# A minibinder against phenylacetic acid degradation protein

The target is the phenylacetic acid degradation protein from Rhodobacterales.

Target sequence: MPTPISTAKRAQIEQSFAAQTMMTTMQAQINELAQGHCVLQCPIVESLRQQHGFGHAALTFALGDVAAGYACLSMIEDGMEVLTAEMKINLLSPCTGGPLRAVGKVVKAGRRLMITQAEVFAHQDGKEVLIALLQGTMVPVPGD

Starting binder sequence: QNFNFDLTDPEIMARMAEDYEQQVATLLRIAGDDGDLREEIAEQFEWLLENSDTENFSDEALDALEAAIEAARARRR

Here is the predicted structure of the unmutated complex.
């Protein structure tokens, strides 16, 4: 079982998520939150498809990046936020069918840097398929 | 063909080793002359190298990653 987060941390993350208009545009939802772990889900909204009808690579990146970010936020003290310093995406397969699922994880948490990974899955022929791997770095910063 | 991703999958881990080296290089460019940040980069990736299951990293990827970690520390002196 992943280590649970506090009620206060869950509320912080859910409030942050609700304030992200990007997540509203993507119709994204949080499926799981635990220490160093976040799972997001979204459909392939029609306006976020690329010119051949697949979900846009930017949609895939956004879902994975945000999942990794909240995985990081789940592990740091209240009142801190995270920013993406760098994030590499390996696009492995087309984003052919929804819903998309992103699994964000903290690989190593440091004082100034947190090393992260995310996986993004789509659906092809009724099965979930890994379509992207993200590997990156988040930076804890003071919040408001 | 269905592709099931597993972070413990040896083939996936081997593909990721090159990505770690590139990640260190990028972070060192971001850190510049910030010696404290450069030390943290070296410490975090040294920890990853020592505490990860690296059996599936190619020798070339391991060598490149170790060289990048050394480069992070060279500027502390």
């Amino acid at each position: 079982m992943p280590t649970p987060i506090s009620t206060a941390k869950r509320a912080q993350i859910e409030q942050s998520f609700a304030a992200q208009t990007m997540m509203t545009t993507m119709q994204a939802q949080i499926n799981e939150l635990a220490q160093g772990h976040c799972v997001l889900q979204c459909p392939i909204v029609e306006s976020l498809r690329q010119q051949h009808g697949f979900g846009h690579a930017a949609l895939t990146f956004a879902l994975g990046d945000v999942a990794a970010g909240y995985a990081c936020l789940s592990m740091i003290e209240d009142g801190m936020e995270v920013l993406t310093a760098e994030m590499k995406i390996n696009l492995l397969s087309p984003c052919t069918g929804g819903p998309l699922r992103a699994v964000g994880k903290v690989v190593k948490a440091g004082r100034r840097l947190m090393i992260t990974q995310a996986e993004v899955f789509a659906h092809q022929d009724g099965k979930e398929v890994l379509i992207a791997l993200l590997q990156g770095t988040m930076v804890p910063v003071p919040g408001d | 063909q269905n592709f099931n991703f597993d972070l413990t999958d040896p083939e996936i881990m081997a593909r990721m080793a090159e990505d770690y080296e590139q990640q260190v290089a990028t972070l060192l460019r971001i850190a510049g002359d910030d010696g404290d940040l450069r030390e943290e980069i070296a410490e975090q990736f040294e920890w990853l190298l020592e505490n990860s299951d690296t059996e599936n990293f190619s020798d070339e990827a391991l060598d490149a990653l170790e060289a990048a970690i050394e480069a992070a520390r060279a500027r502390r002196r």

All structures and binding effects here are predictions rather than measurements, and they may be mistaken.

## The two helices and the target's 110–113 loop

The first design combines L27I in binder helix 1 with D34E in the loop that follows, and predicted binding is much weaker. Originally, L27 rests against target T137 and D34 forms a salt bridge with target R112. Both mutations look conservative, yet the binder can no longer be placed reliably, and either could be responsible. The starting design remains the incumbent, the best so far and the basis for further mutations.

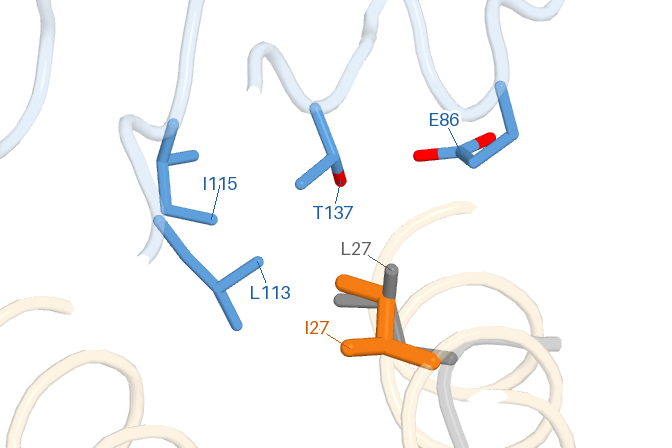
L27I near target E86, L113, I115 and T137, with the old side chain in gray, the new one in orange and target residues in blue. Throughout, dashed lines are the polar contacts of just the one model drawn; the text follows the consensus of the predictions, so the two can differ.

Q44L, in helix 2, is predicted to stabilize the complex and gives a new incumbent. The glutamine lies against target K108 and I115 and hydrogen-bonds to the backbone of L113. Leucine gives up that bond but packs against all three, which suggests that this largely nonpolar patch prefers a hydrocarbon partner. The pose also shifts, bringing binder F3 and N4 into hydrogen bonds with target S93, and binder F5 onto target L92.

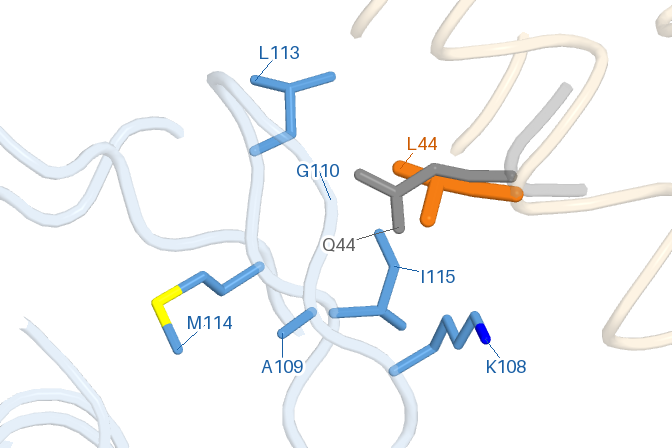
Q44L among target residues including K108, L113 and I115.

Together, Q22N, D36E and E40D are predicted to be severely damaging and are discarded. In the incumbent, Q22 hydrogen-bonds to target K88, D36 pairs with target R111 and R112, and E40 hydrogen-bonds to the target backbone from R111 to L113. The mutant has no dependable pose. Each mutation preserves the functional group but changes its reach, so length probably matters in at least one of these places.

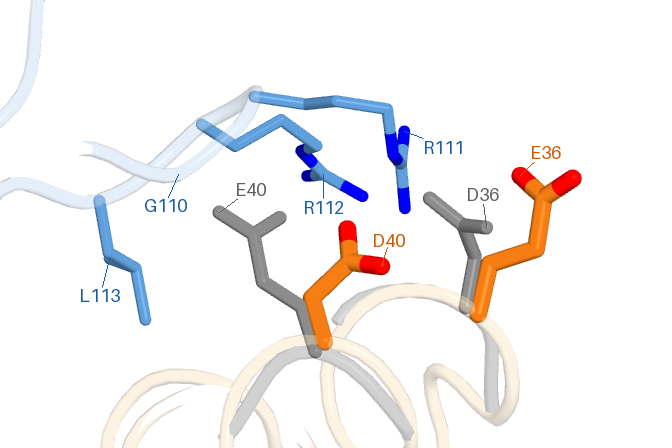
E40D and D36E, overlaid on the earlier pose, beside target G110, R111, R112 and L113.

## The N-terminal loop and helix 1 on the target's strands

F5I with Q22M is predicted to be neutral, so the incumbent stays. In the binder's N-terminal loop, isoleucine touches target L92 just as phenylalanine does. Methionine trades the hydrogen bond to target K88 for packing against that lysine. The bonds from binder F3 and N4 to target S93 also disappear, with no evident net cost.

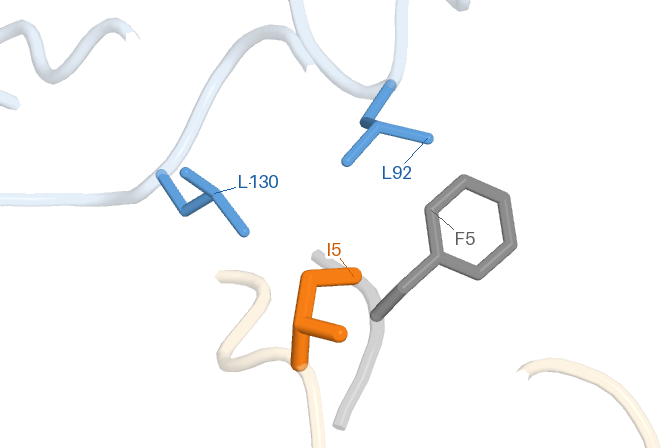
F5I near target L92 and L130, with the old binder superposed on the new pose.

With N4V and D19N, predicted binding is stronger, and both are carried forward. Valine loses the hydrogen bonds to target S93 and finds no lasting partner. On helix 1, N19 gives up the aspartate's salt bridge to target K88, keeps the bond to N90 and adds one to Q135. An amide can donate as well as accept hydrogen bonds, which may suit these polar neighbours, though neither mutation is tested alone. Elsewhere, binder R15 reaches target N90 and binder I30 meets target E86, while binder Y20 loosens from target Q117 and Q135.

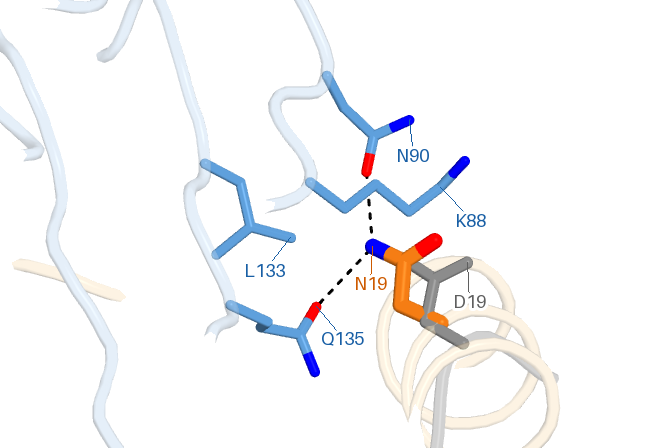
D19N with target K88, N90, L133 and Q135.

F5Y leaves predicted binding essentially unchanged and is not kept. The incumbent's F5 now lies against target E119, and tyrosine does the same, with no hydrogen bond from its hydroxyl to the target. Binder F3 picks up target V103 and binder Y20 regains its bond to target Q117, to no net benefit.

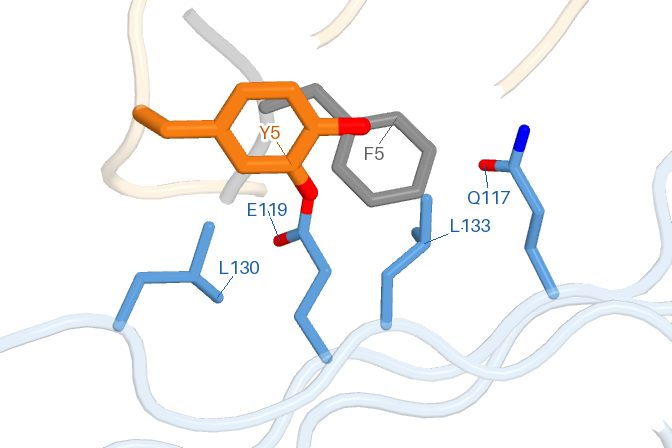
F5Y beside target Q117, E119, L130 and L133.

## Helix 2 along target residues 107–115

The E40R design is expected to be a much weaker binder and is dropped. Binder E40 nestles against the target's 110–113 loop, where its carboxylate can accept hydrogen bonds from backbone NH groups. Arginine yields no reliable pose, plausibly because it is a donor and would also bring positive charge next to target R111 and R112.

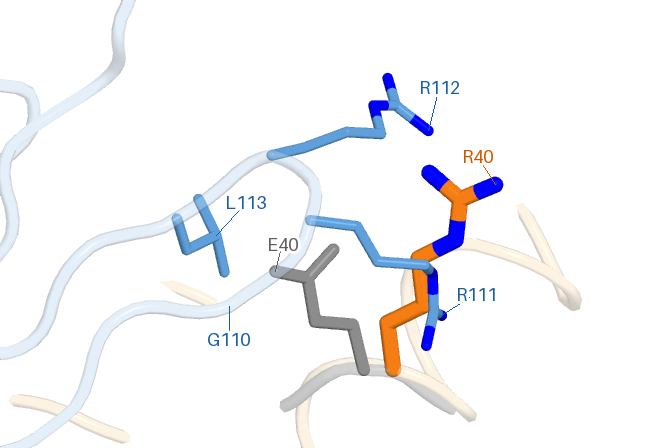
E40R, placed on the earlier pose, against target G110, R111, R112 and L113.

Further along helix 2, F45N and L48A are predicted to destabilize the complex, and the incumbent stands. Binder F45 and L48 cover target I115 and V107 respectively, and neither replacement holds a steady contact. Lost hydrophobic packing is the likely cost, although the hydrogen bonds of helix 1 also rearrange.

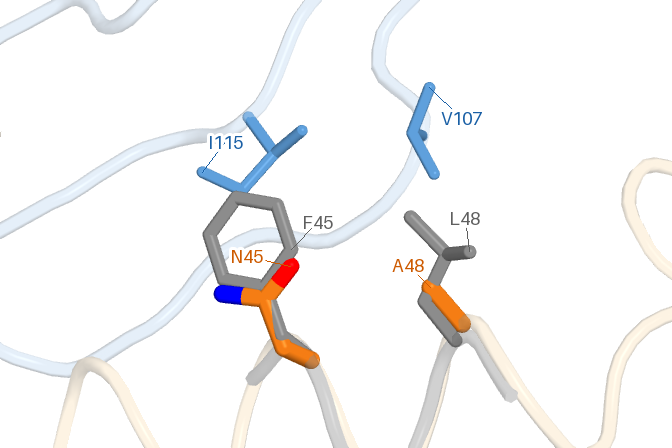
L48A and F45N opposite target V107 and I115.

V4I and L44I are predicted to be tolerated, without a gain that would displace the incumbent. Binder I4 only grazes target E128, where valine has no partner. Binder I44 retains target K108 and I115 and exchanges L113 for G110, so the site seems to accept either shape of large aliphatic side chain.

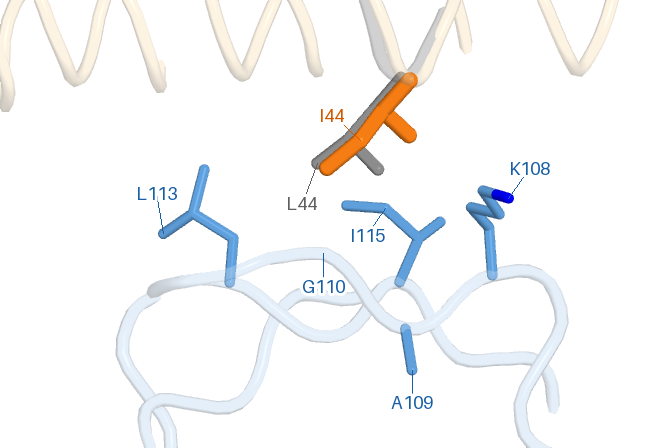
L44I among target K108, A109, G110, L113 and I115.

## The N-terminal edge and the middle of the interface

Predicted binding is weaker with F5K and Y20E, and neither is retained. Lysine loses the ring's contact with target E119, while position 20 only brushes target Q117 and Q135 before and after. Binder Q23 also stops packing against target G136. These modest changes do not single out a cause.

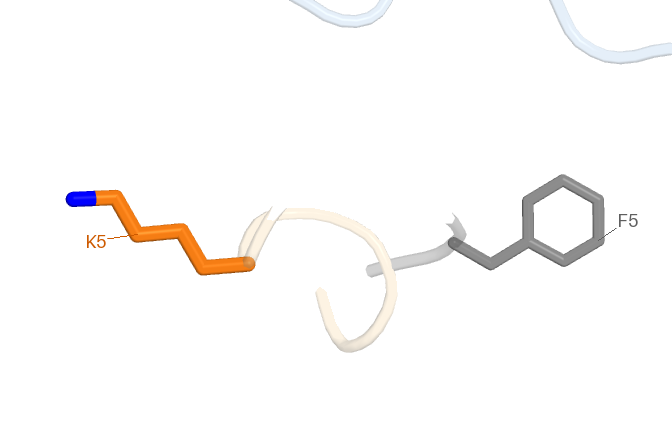
F5K, with the old binder superposed on the new pose and no target residue near enough to draw.

Pairing V4R with F5Y is predicted to be neutral, leaving the incumbent in place. Arginine, like valine, has no steady partner, and the ring at position 5 moves from target E119 to L130. This end of the binder appears to have several comparable resting places.

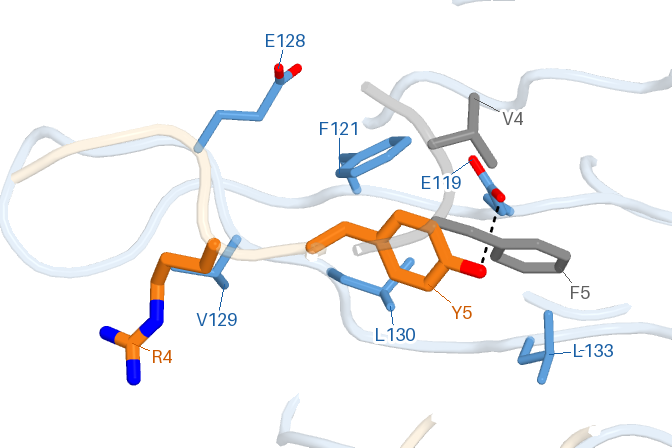
F5Y and V4R near target E119, F121, E128 and L130, with the old binder superposed on the new pose.

The combination of F5E, Q23V and L37R is predicted to be strongly deleterious and is set aside. No convincing pose emerges, so the incumbent supplies the only clues. Binder Q23 hydrogen-bonds to target E86, T137 and the G136 backbone, which a valine side chain cannot do. L37R would put a positive charge where leucine lies against target R112 and L113, and F5E a negative one beside target E119. Any of these could contribute.

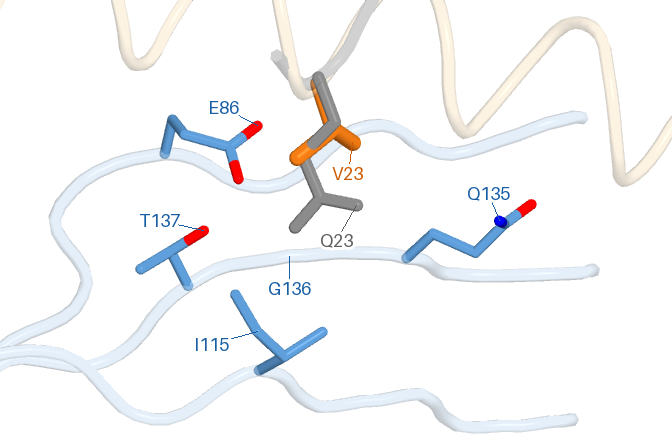
Q23V, overlaid on the earlier pose, with target E86, I115, Q135, G136 and T137.

I30V with L44A makes predicted binding much weaker, and the incumbent is unchanged. Valine no longer reaches target E86, and alanine only skims the target K108 and I115 side chains that leucine covers. Binder Q23, T26 and E40 lose some packing too. This fits a need for bulk at position 44, though the share owed to I30V is unknown.

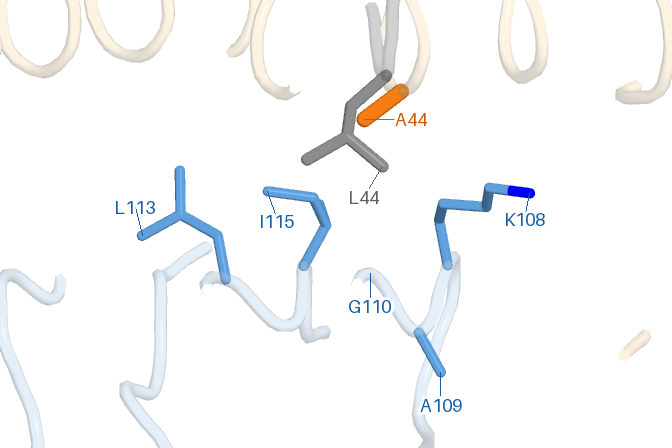
L44A facing target K108, A109, G110, L113 and I115.

## The charged rim and the neighbouring hydrophobic patch

F3L, V4S and E43Q are predicted to be tolerated but bring no advantage and are not adopted. Position 3 loses a glancing touch on target E128, and position 4 stays free. In helix 2, Q43 gives up the glutamate's salt bridge to target R111, which therefore looks dispensable here. Binder W47 gains contact with target V107, while binder I30 leaves target E86.

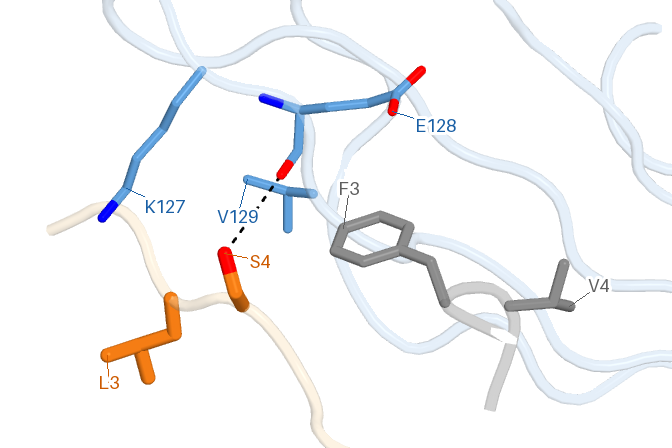
F3L and V4S near target K127, E128 and V129, with the old binder superposed on the new pose.

E40Q plus E43R is predicted to destabilize the complex severely, so both glutamates stay. In the incumbent, E40 grips the target loop's backbone and E43 pairs with target R111, whereas the mutant cannot be positioned with confidence. Neutralizing one acid and reversing the charge of the other probably makes helix 2 a poor match for this basic loop.

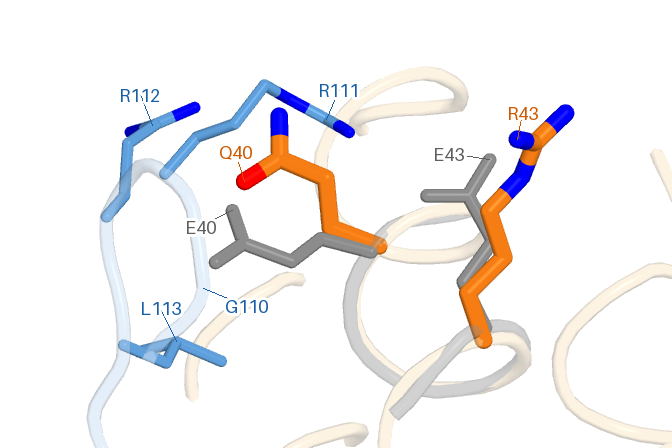
E40Q and E43R, placed on the earlier pose, beside target G110, R111, R112 and L113.

A design carrying D34W and W47E is expected to be a weaker binder and is not pursued. Binder W34 leans on target R112 in place of the aspartate's salt bridge, while binder E47 keeps contact with target K108 and adds a salt bridge to it. The new ion pair apparently fails to repay the loss of the old one, of the ring at position 47, or of both. Contacts on helix 1 shift as well.

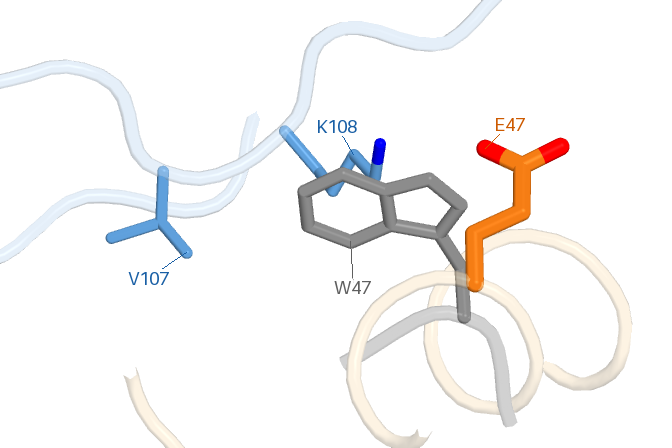
W47E next to target V107 and K108.

D6N, I12K and L48I are predicted to be advantageous, and this design becomes the incumbent. Position 6 has no steady target contact in either form. Binder I12 merely brushes target L92, whereas K12 lies against target E119 and forms a salt bridge with it. Binder I48 keeps the leucine's contact with target V107 and extends to I115. Charge pairing and fuller hydrophobic coverage are both plausible gains, but their effects cannot be separated.

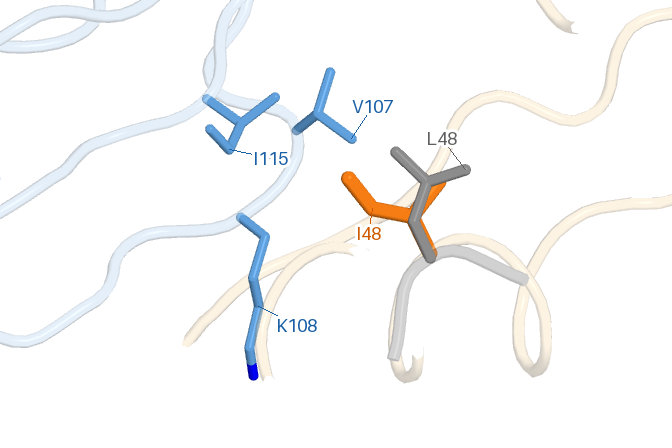
L48I with target V107, K108 and I115.

## The hydrogen-bond networks and the N-terminal loop

F3Q, Q23N and E40Q are predicted to be deleterious, and the incumbent holds. Position 3 remains without a partner. Binder N23 still hydrogen-bonds to target E86 and T137, and adds Q135, but misses the G136 backbone. Binder Q40 keeps the backbone bonds to target R112 and L113 but loses the one to R111. Binder M16 and N19 also lose hydrogen bonds to target Q135. A pose survives with E40Q here, hinting that E43R contributes to the earlier loss of one, although the backgrounds differ.

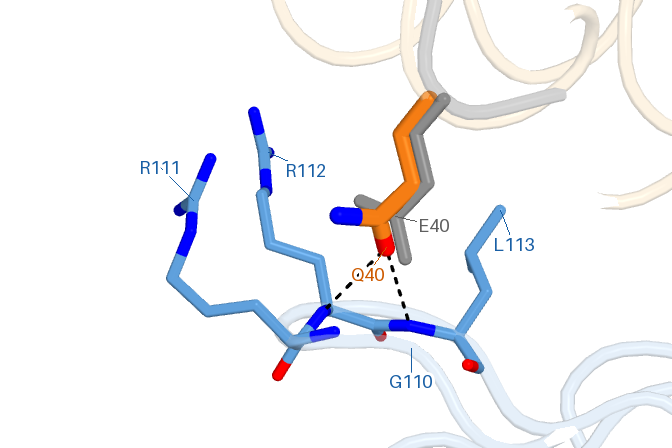
E40Q against target G110, R111, R112 and L113.

With F5G and L7P, predicted binding is about the same, and neither is taken up. In this incumbent, F5 and L7 have no steady target contacts. Glycine lightly touches target S93 and proline settles against target L92 and L130, so extra contact from this loop again brings no evident benefit.

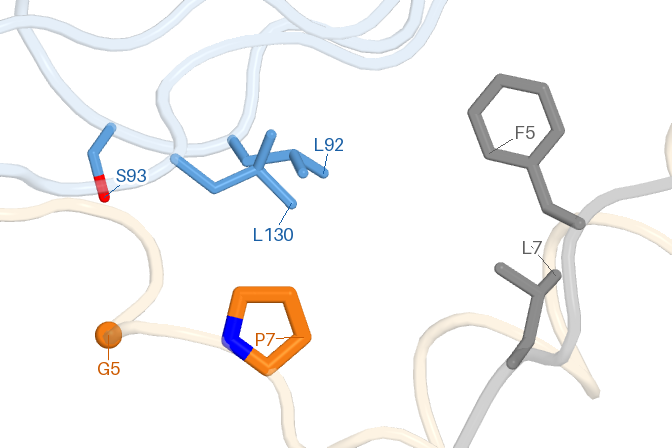
F5G and L7P near target L92, S93 and L130, with the old binder superposed on the new pose.

## The interface as a whole

The best design overall carries N4V, D6N, I12K, D19N, Q44L and L48I. It is expected to be a much stronger binder than the starting design, and its interface is predicted with confidence.

Final binder sequence: QNFVFNLTDPEKMARMAENYEQQVATLLRIAGDDGDLREEIAELFEWILENSDTENFSDEALDALEAAIEAARARRR

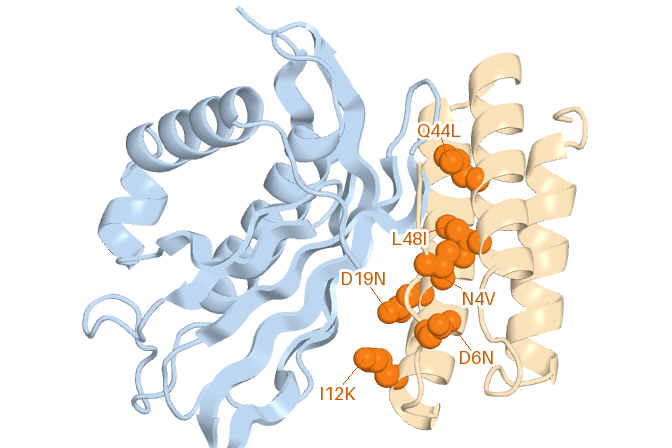
The whole final complex, with the target in pale blue, the binder in pale orange and side chains that differ from the start as orange spheres.

The predictions favor a glutamate at binder position 40, hydrogen-bonded to the backbone of the target's R111–L113 stretch, with binder D34 nearby to pair with target R112. Next to this, they favor substantial hydrophobic side chains along helix 2: L37, I41, L44, F45, W47 and I48 cover target L113, I115, K108 and V107. The clearest evidence is at position 44, where leucine improves on glutamine and isoleucine appears to serve about as well.

On helix 1, the favored design meets the target's strands with mostly polar side chains. Binder Q23 links target E86, G136 and T137, binder N19 bonds to target N90 and Q135, and binder K12 pairs with target E119. Support for these comes from combined mutations and is less direct. The binder's N-terminal loop accepts many substitutions, and the polar contacts at positions 22 and 43 seem replaceable.

The predictions argue most directly against arginine at position 40. They also disfavor designs that add other positive charges near the target's arginines, shorten the side chains at 23 or 40, neutralize E40, or strip hydrophobic bulk from 44, 45 and 48. Even conservative substitutions at the interface deserve caution.